Engineer: How does an antibody grip a surface where acidic and basic side chains sit close together among exposed stretches of backbone? That is the problem at this site on an RlpA-like double-psi beta-barrel domain-containing protein from Agaricomycetes.

The target sequence, possibly one domain of the protein, is: MYALNAFFLFFVSMLVSGYAAPIRGGTGEATYYATGLGACGGVSHNTDFIVAVSLPIFNGFPGAGKNSNKNPICGKKLTAHYQGKDVTVTVVDSCPGCAKNDIDLSPSAFEKLAPLGKGRLSGVKWTLG

The starting antibody Fv, numbered sequentially along each chain, is: VH: EVKLQESGGGLVQPGGSMKLSCVASGFTFSDFRMSWVRQSPEKGLEWVAEIRSKANNYATHYAESVKGKFIISRDDSKSRLYLQMNSLRAEDTGIYYCVLSKYGRGILDYWGQGTSVTVSS VL: DIQLTQSPAFMAASPGEKVTITCSVSSSISTSSLHWYQQKSETSPKPWIYGTSNLASGVPVRFSGSGSGTSYSLTISSMEAEDAATYYCQQGNSFPYTFGGGTKLEIK

A model of the two together, with the target as the first chain:
Amino acid sequence: MYALNAFFLFFVSMLVSGYAAPIRGGTGEATYYATGLGACGGVSHNTDFIVAVSLPIFNGFPGAGKNSNKNPICGKKLTAHYQGKDVTVTVVDSCPGCAKNDIDLSPSAFEKLAPLGKGRLSGVKWTLG
Amino acid sequence: EVKLQESGGGLVQPGGSMKLSCVASGFTFSDFRMSWVRQSPEKGLEWVAEIRSKANNYATHYAESVKGKFIISRDDSKSRLYLQMNSLRAEDTGIYYCVLSKYGRGILDYWGQGTSVTVSS
Amino acid sequence: DIQLTQSPAFMAASPGEKVTITCSVSSSISTSSLHWYQQKSETSPKPWIYGTSNLASGVPVRFSGSGSGTSYSLTISSMEAEDAATYYCQQGNSFPYTFGGGTKLEIK
């Protein structure tokens, strides 16, 4: 009886947008870039599966502070979906020129969604977690 | 092959209006954001505006110098980009380029040949 | 707004000379967001070097780019007549996108 009530309250709290409403995903454009030293402090290579997210997402992530290398978003997994394909990547960087829901992928990760010659994909859905 | 062709420029009096058009081919126009960039001898190259794809609700961005005066728009069925320019002044004189930004990190990849706008009495 | 200052505004070089054009940026930007364009008379700008050091398709290997933070450069190892043009740097790091004032390069 009490455990079921606690479980019900937990689900109700999760459904109330004002309580813990972090960005869990978005829809935007996907591009790719030549990788290197990222905002999380590590060096990535074009063959790694990594992503840069927008400043609103990066700086707005719960627990983000002044030191970008210690941002809790660093190391989180992001899964992007495009026209029936998906790729899971690690957040290692930020993209100051991106719109809020745009993502900038390593070339290898982008190739899981579309040929590199496409350059830019519209309507890419992604989730954090 | 990406091709961008601007038209609609010409001579206009201060305070006047003009609508530029750009016809695009060689790519799926509706999938991409599009931009206008202008060039003058005095100010050099200036990014003017962008409009995003339908998937991004046709969101628009403007340079501060043209905000409230210019309206960027698109017609995906015709593969056309437009720039409505109102309240024109001498400082708006220049060559206006239709631009496709195909890749990330703000590179301006493909440029049309430009259309000339002269704002003069 | 991020301001880009190119130096020199004008220069001439003899065939075979090394040419260096600089771009100073008012605040630090990502190397992946610094781009160079070549523009010849009566034509539109063309992407030339992107992300500081990557040559656009068809660009001769005598061209190179380098830099980080607030200081970037374009280098021609050995000037050729066809390299005479105006070169612009551009930042795509933050809106609004901004350009340098250009460097007009002539052949002697």

Analyst: A charge that suits one neighbour may repel the next, so placement matters. All structures and binding outcomes here are computed, not measured.

Engineer: The first mutant combines VH R105S in CDR-H3 with VL N54D in CDR-L2. What happens?

Analyst: VH R105 lies against target Y33 and forms salt bridges with target D93 and D104, while VL N54 only grazes target A34. The mutant ranks far lower than the start, with no reliable binding geometry. Serine probably cannot replace arginine between two carboxylates, though the VL edit may contribute.

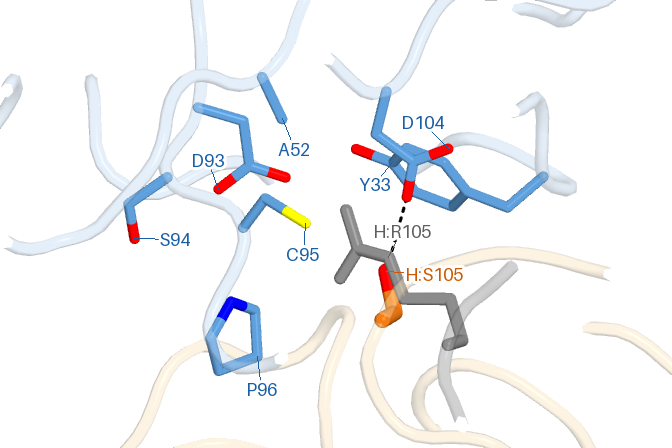
VH R105S near target Y33, D93 and D104, with the old side chain gray, the new one orange and target residues blue. Dashes in these pictures mark polar contacts in a single prediction; the description keeps to bonds found in a majority of the models.

Engineer: What about VH R33F in CDR-H1 with VH K102Q in CDR-H3?

Analyst: VH R33 pairs with target E29 and D102 while resting against the like-charged target R120. VH K102 hydrogen-bonds to the backbone of target G117, touches K118 and shares a backbone hydrogen bond with R120. These edits are expected to hurt badly. The complex cannot be placed with confidence, plausibly because two useful positive groups disappear together.

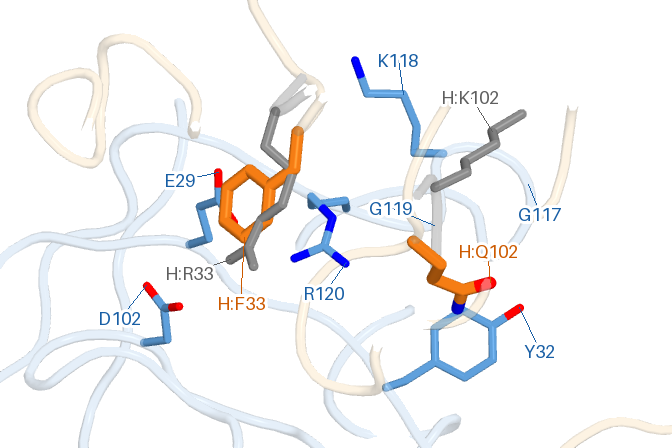
VH R33F and K102Q, laid onto the earlier pose, near target E29, D102, G117 and R120.

Engineer: And VH K102T alone?

Analyst: This replaces the same lysine beside target G117, K118 and R120, and it is predicted to be very harmful. No dependable pose emerges. Threonine is probably too short to reach target G117, and its branching may disturb the loop.

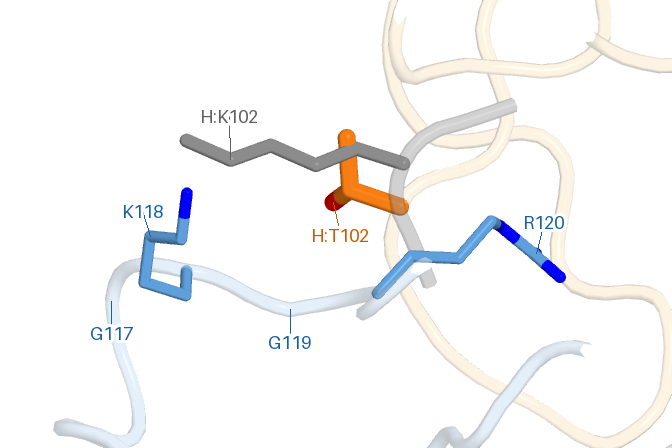
VH K102T beside target G117, K118, G119 and R120.

Engineer: How does VH N56Y in CDR-H2 fare with VH Y103L in CDR-H3?

Analyst: VH N56 hydrogen-bonds to target E29. VH Y103 rests on target Y32 and G119, with a backbone hydrogen bond to R120. The pair ranks much lower, and its docking is uncertain. Crowding at VH 56 or lost aromatic packing at VH 103 could be responsible.

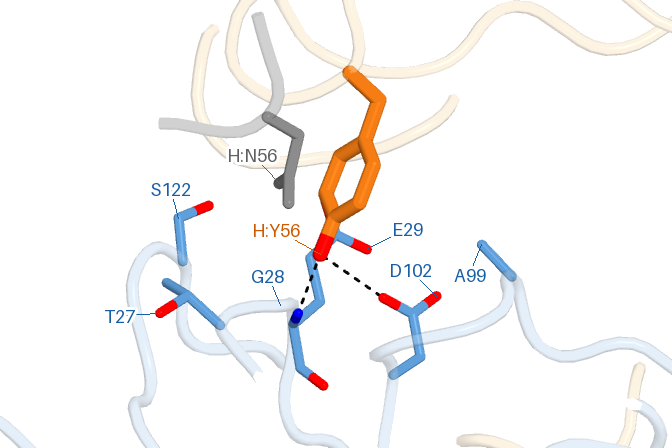
VH N56Y near target E29, D102 and S122.

Engineer: Suppose CDR-H1 takes VH F32Y and R33K.

Analyst: Both original residues lean on target R120, and VH R33 also bridges target E29 and D102. This mutant ranks higher and becomes the working design. Both replacements still touch target R120, and VH Y32 adds a hydrogen bond to the backbone of target K118. VH K33 makes neither salt bridge, but VH R52 gains one with target E29, moving near R120, and VH R105 now touches target C95. The new contacts may outweigh the losses, though neither edit can take sole credit.

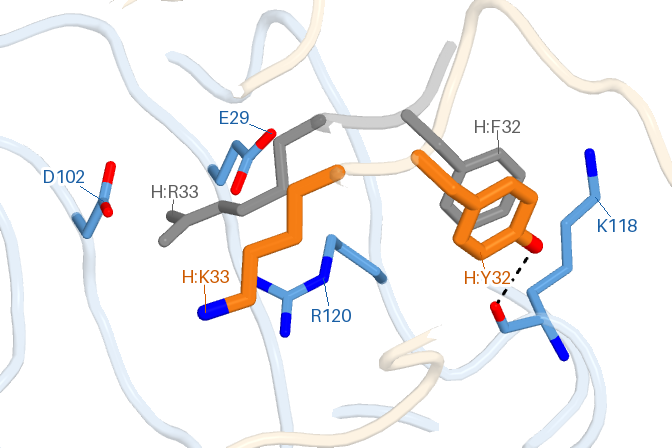
VH F32Y and R33K with target E29, D102, K118 and R120.

Engineer: From there, what do VH K102P and, in CDR-L3, VL N93D do?

Analyst: VH K102 bonds to the backbones of target G117 and R120, and VL N93 shares a backbone hydrogen bond with target G97. The combination is expected to hurt greatly. VL D93 keeps its bond and adds contact with target P96, while the proline keeps the bond to target R120 but loses G117. As with threonine, the missing lysine side chain is the likely problem.

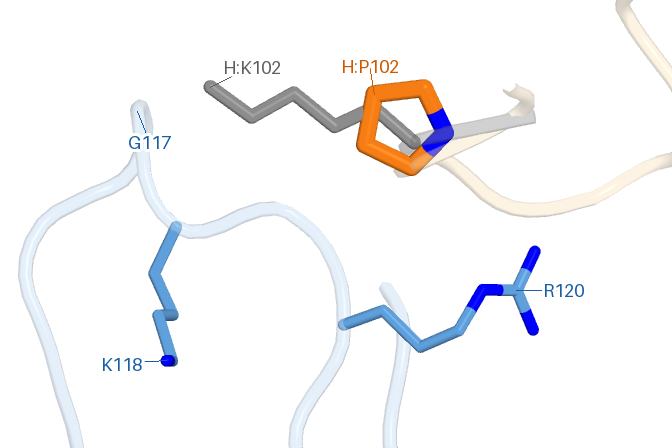
VH K102P beside target G117, K118 and R120.

Engineer: Take VH R52Y in CDR-H2 together with VH R105I.

Analyst: VH R52 pairs with target E29 and D102, near R120. VH R105 pairs with target D93 and D104 and touches Y33 and C95. The result ranks far below the working design and has no trustworthy pose. Removing charged partners from both acidic patches is the probable cost.

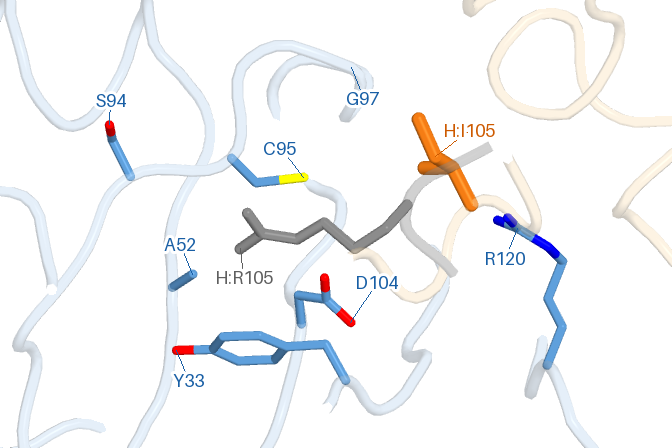
VH R105I near target Y33, C95 and D104.

Engineer: What follows from VH Y32E with VH S53K in CDR-H2?

Analyst: VH Y32 bonds to the backbone of target K118 and lies against R120, while VH S53 hydrogen-bonds to target E29. The edits are predicted to be strongly harmful, leaving the binding mode unresolved. Both new charges look complementary to their neighbours, but that may not make up for losing a ring and a compact hydroxyl.

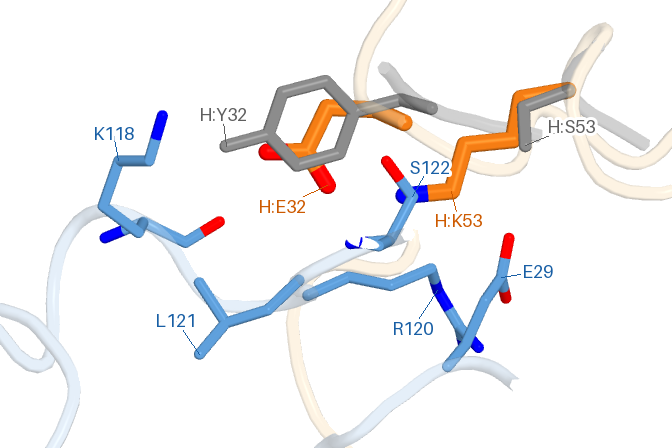
VH Y32E and S53K near target E29, K118 and R120.

Engineer: And VH D31E in CDR-H1?

Analyst: In the working design, VH D31 has a backbone hydrogen bond to target S122. The edit is predicted to be harmless, ranking about the same, and is not carried forward. Glutamate keeps that bond and adds a salt bridge to target K118. Aspartate makes that bridge in the starting model, so the extra reach may offer little.

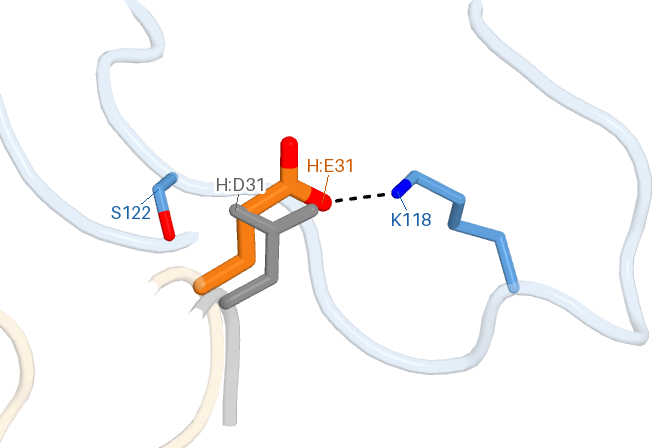
VH D31E with target K118 and S122.

Engineer: What does VH R52Y do by itself?

Analyst: It removes the arginine paired with target E29 and D102, and the mutant ranks far lower. No convincing complex is modelled. This edit suffices for a large drop, probably because tyrosine lacks the charge and fits the space differently.

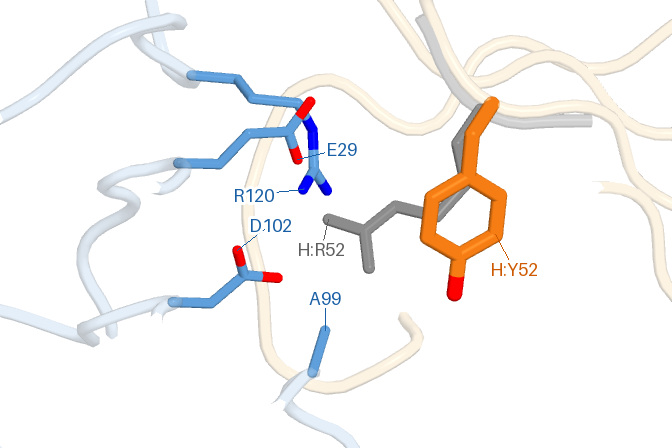
VH R52Y, laid onto the earlier pose, near target E29, D102 and R120.

Engineer: How about VH G104L and R105Y in CDR-H3?

Analyst: VH G104 only brushes target T31, Y32 and R120, while VH R105 bridges target D93 and D104. Together the edits are expected to hurt severely, and the pose becomes uncertain. Lost charge, added bulk or both could explain it.

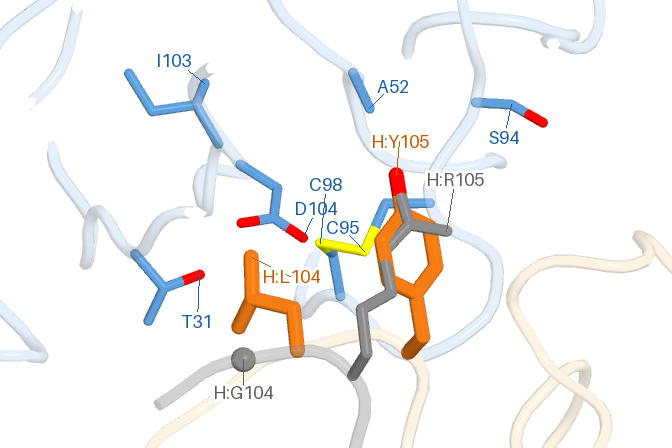
VH G104L and R105Y near target T31, C95 and D104.

Engineer: And VH D31T with VH R105H?

Analyst: VH D31 bonds through its backbone to target S122, and VH R105 holds the same two aspartates. This mutant ranks much lower, without a reliable interface to inspect. Histidine is shorter than arginine and mostly neutral, so it probably cannot serve both acids, although the threonine's share is unknown.

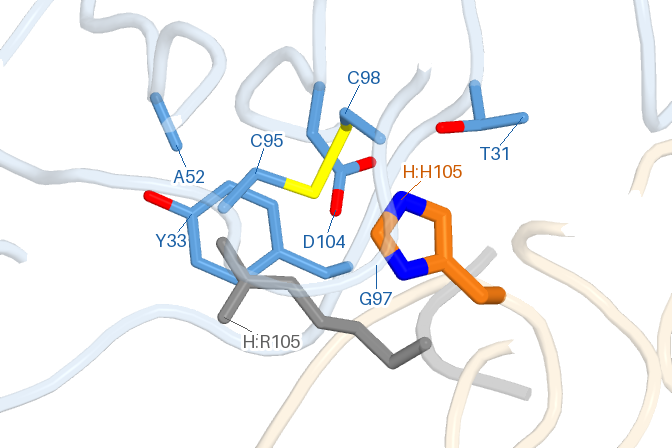
VH R105H near target Y33, C95 and D104.

Engineer: What about VH S101I and G104S in CDR-H3?

Analyst: VH S101 makes a backbone hydrogen bond to target R120, and VH G104 lightly touches target T31, Y32 and R120. The pair is predicted to be helpful and joins the working design. VH S104 sits against target T31 and hydrogen-bonds to target D104 and the backbone of target Y32. VH I101 merely skims target R120, and VL N93 loses its bond to target G97. A small hydroxyl filling a polar gap could explain the gain, but the edits are not separated.

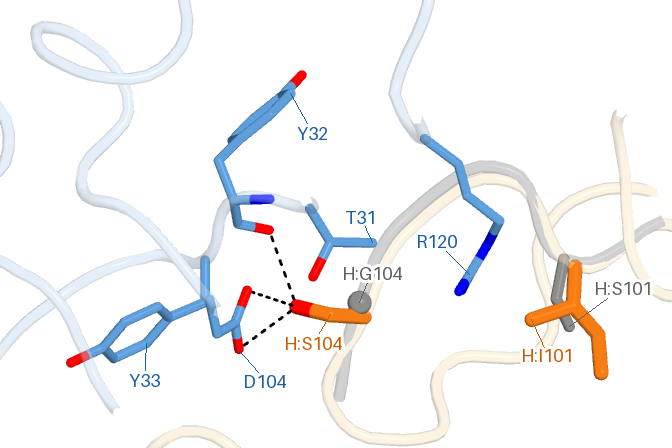
VH S101I and G104S with target T31, Y32, D104 and R120.

Engineer: What if VH K33R reverses the earlier edit?

Analyst: VH K33 rests against the like-charged target R120 without any salt bridge. The reversal is expected to help, and it is kept. Arginine again bridges target E29 and D102 and also bonds to the backbone of target G97. VH A55 now touches target E29, and VH N56 bonds to target D102, while VH R52 loses its bridge there. Arginine's broad guanidinium group likely joins partners that lysine cannot span.

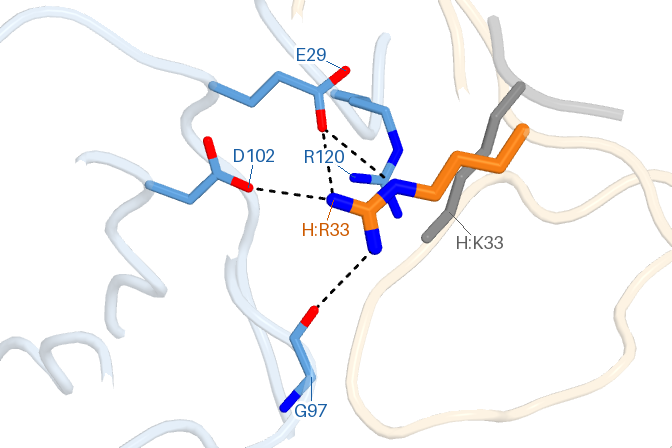
VH K33R with target E29, G97, D102 and R120.

Engineer: Which design comes out best overall?

Analyst: The one carrying VH F32Y, S101I and G104S, with VL unchanged. It ranks far higher than the start, and its interface is predicted confidently.

Its sequence is: VH: EVKLQESGGGLVQPGGSMKLSCVASGFTFSDYRMSWVRQSPEKGLEWVAEIRSKANNYATHYAESVKGKFIISRDDSKSRLYLQMNSLRAEDTGIYYCVLIKYSRGILDYWGQGTSVTVSS VL: DIQLTQSPAFMAASPGEKVTITCSVSSSISTSSLHWYQQKSETSPKPWIYGTSNLASGVPVRFSGSGSGTSYSLTISSMEAEDAATYYCQQGNSFPYTFGGGTKLEIK

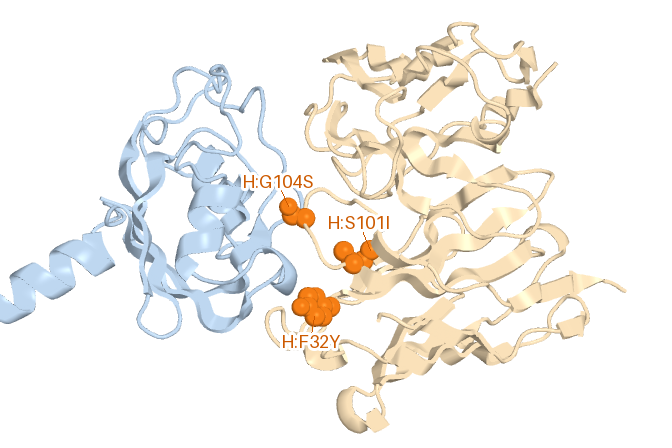
The whole final complex, with the target pale blue, the binder pale orange and side chains that differ from the start as orange spheres.

Engineer: So what does this target want from a binder?

Analyst: The predictions favor an interface carried by VH, with arginine at both acidic patches: VH R33 at target E29 and D102, and VH R105 at target D93 and D104. Every mutant lacking VH R105 ranks far lower, though each carries another edit. Single edits support keeping VH R52 and K102, long basic side chains that end up bonding to the backbones of target G97 and G117, respectively.

Paired edits suggest tyrosines at VH 32 and 103 along the target's K118 to R120 stretch, and a small hydroxyl at VH 104 alongside isoleucine at VH 101. Either acid suits VH 31. The predictions argue against shortening or neutralizing the basic residues, and against trading existing packing and hydrogen bonds for charges that merely look complementary.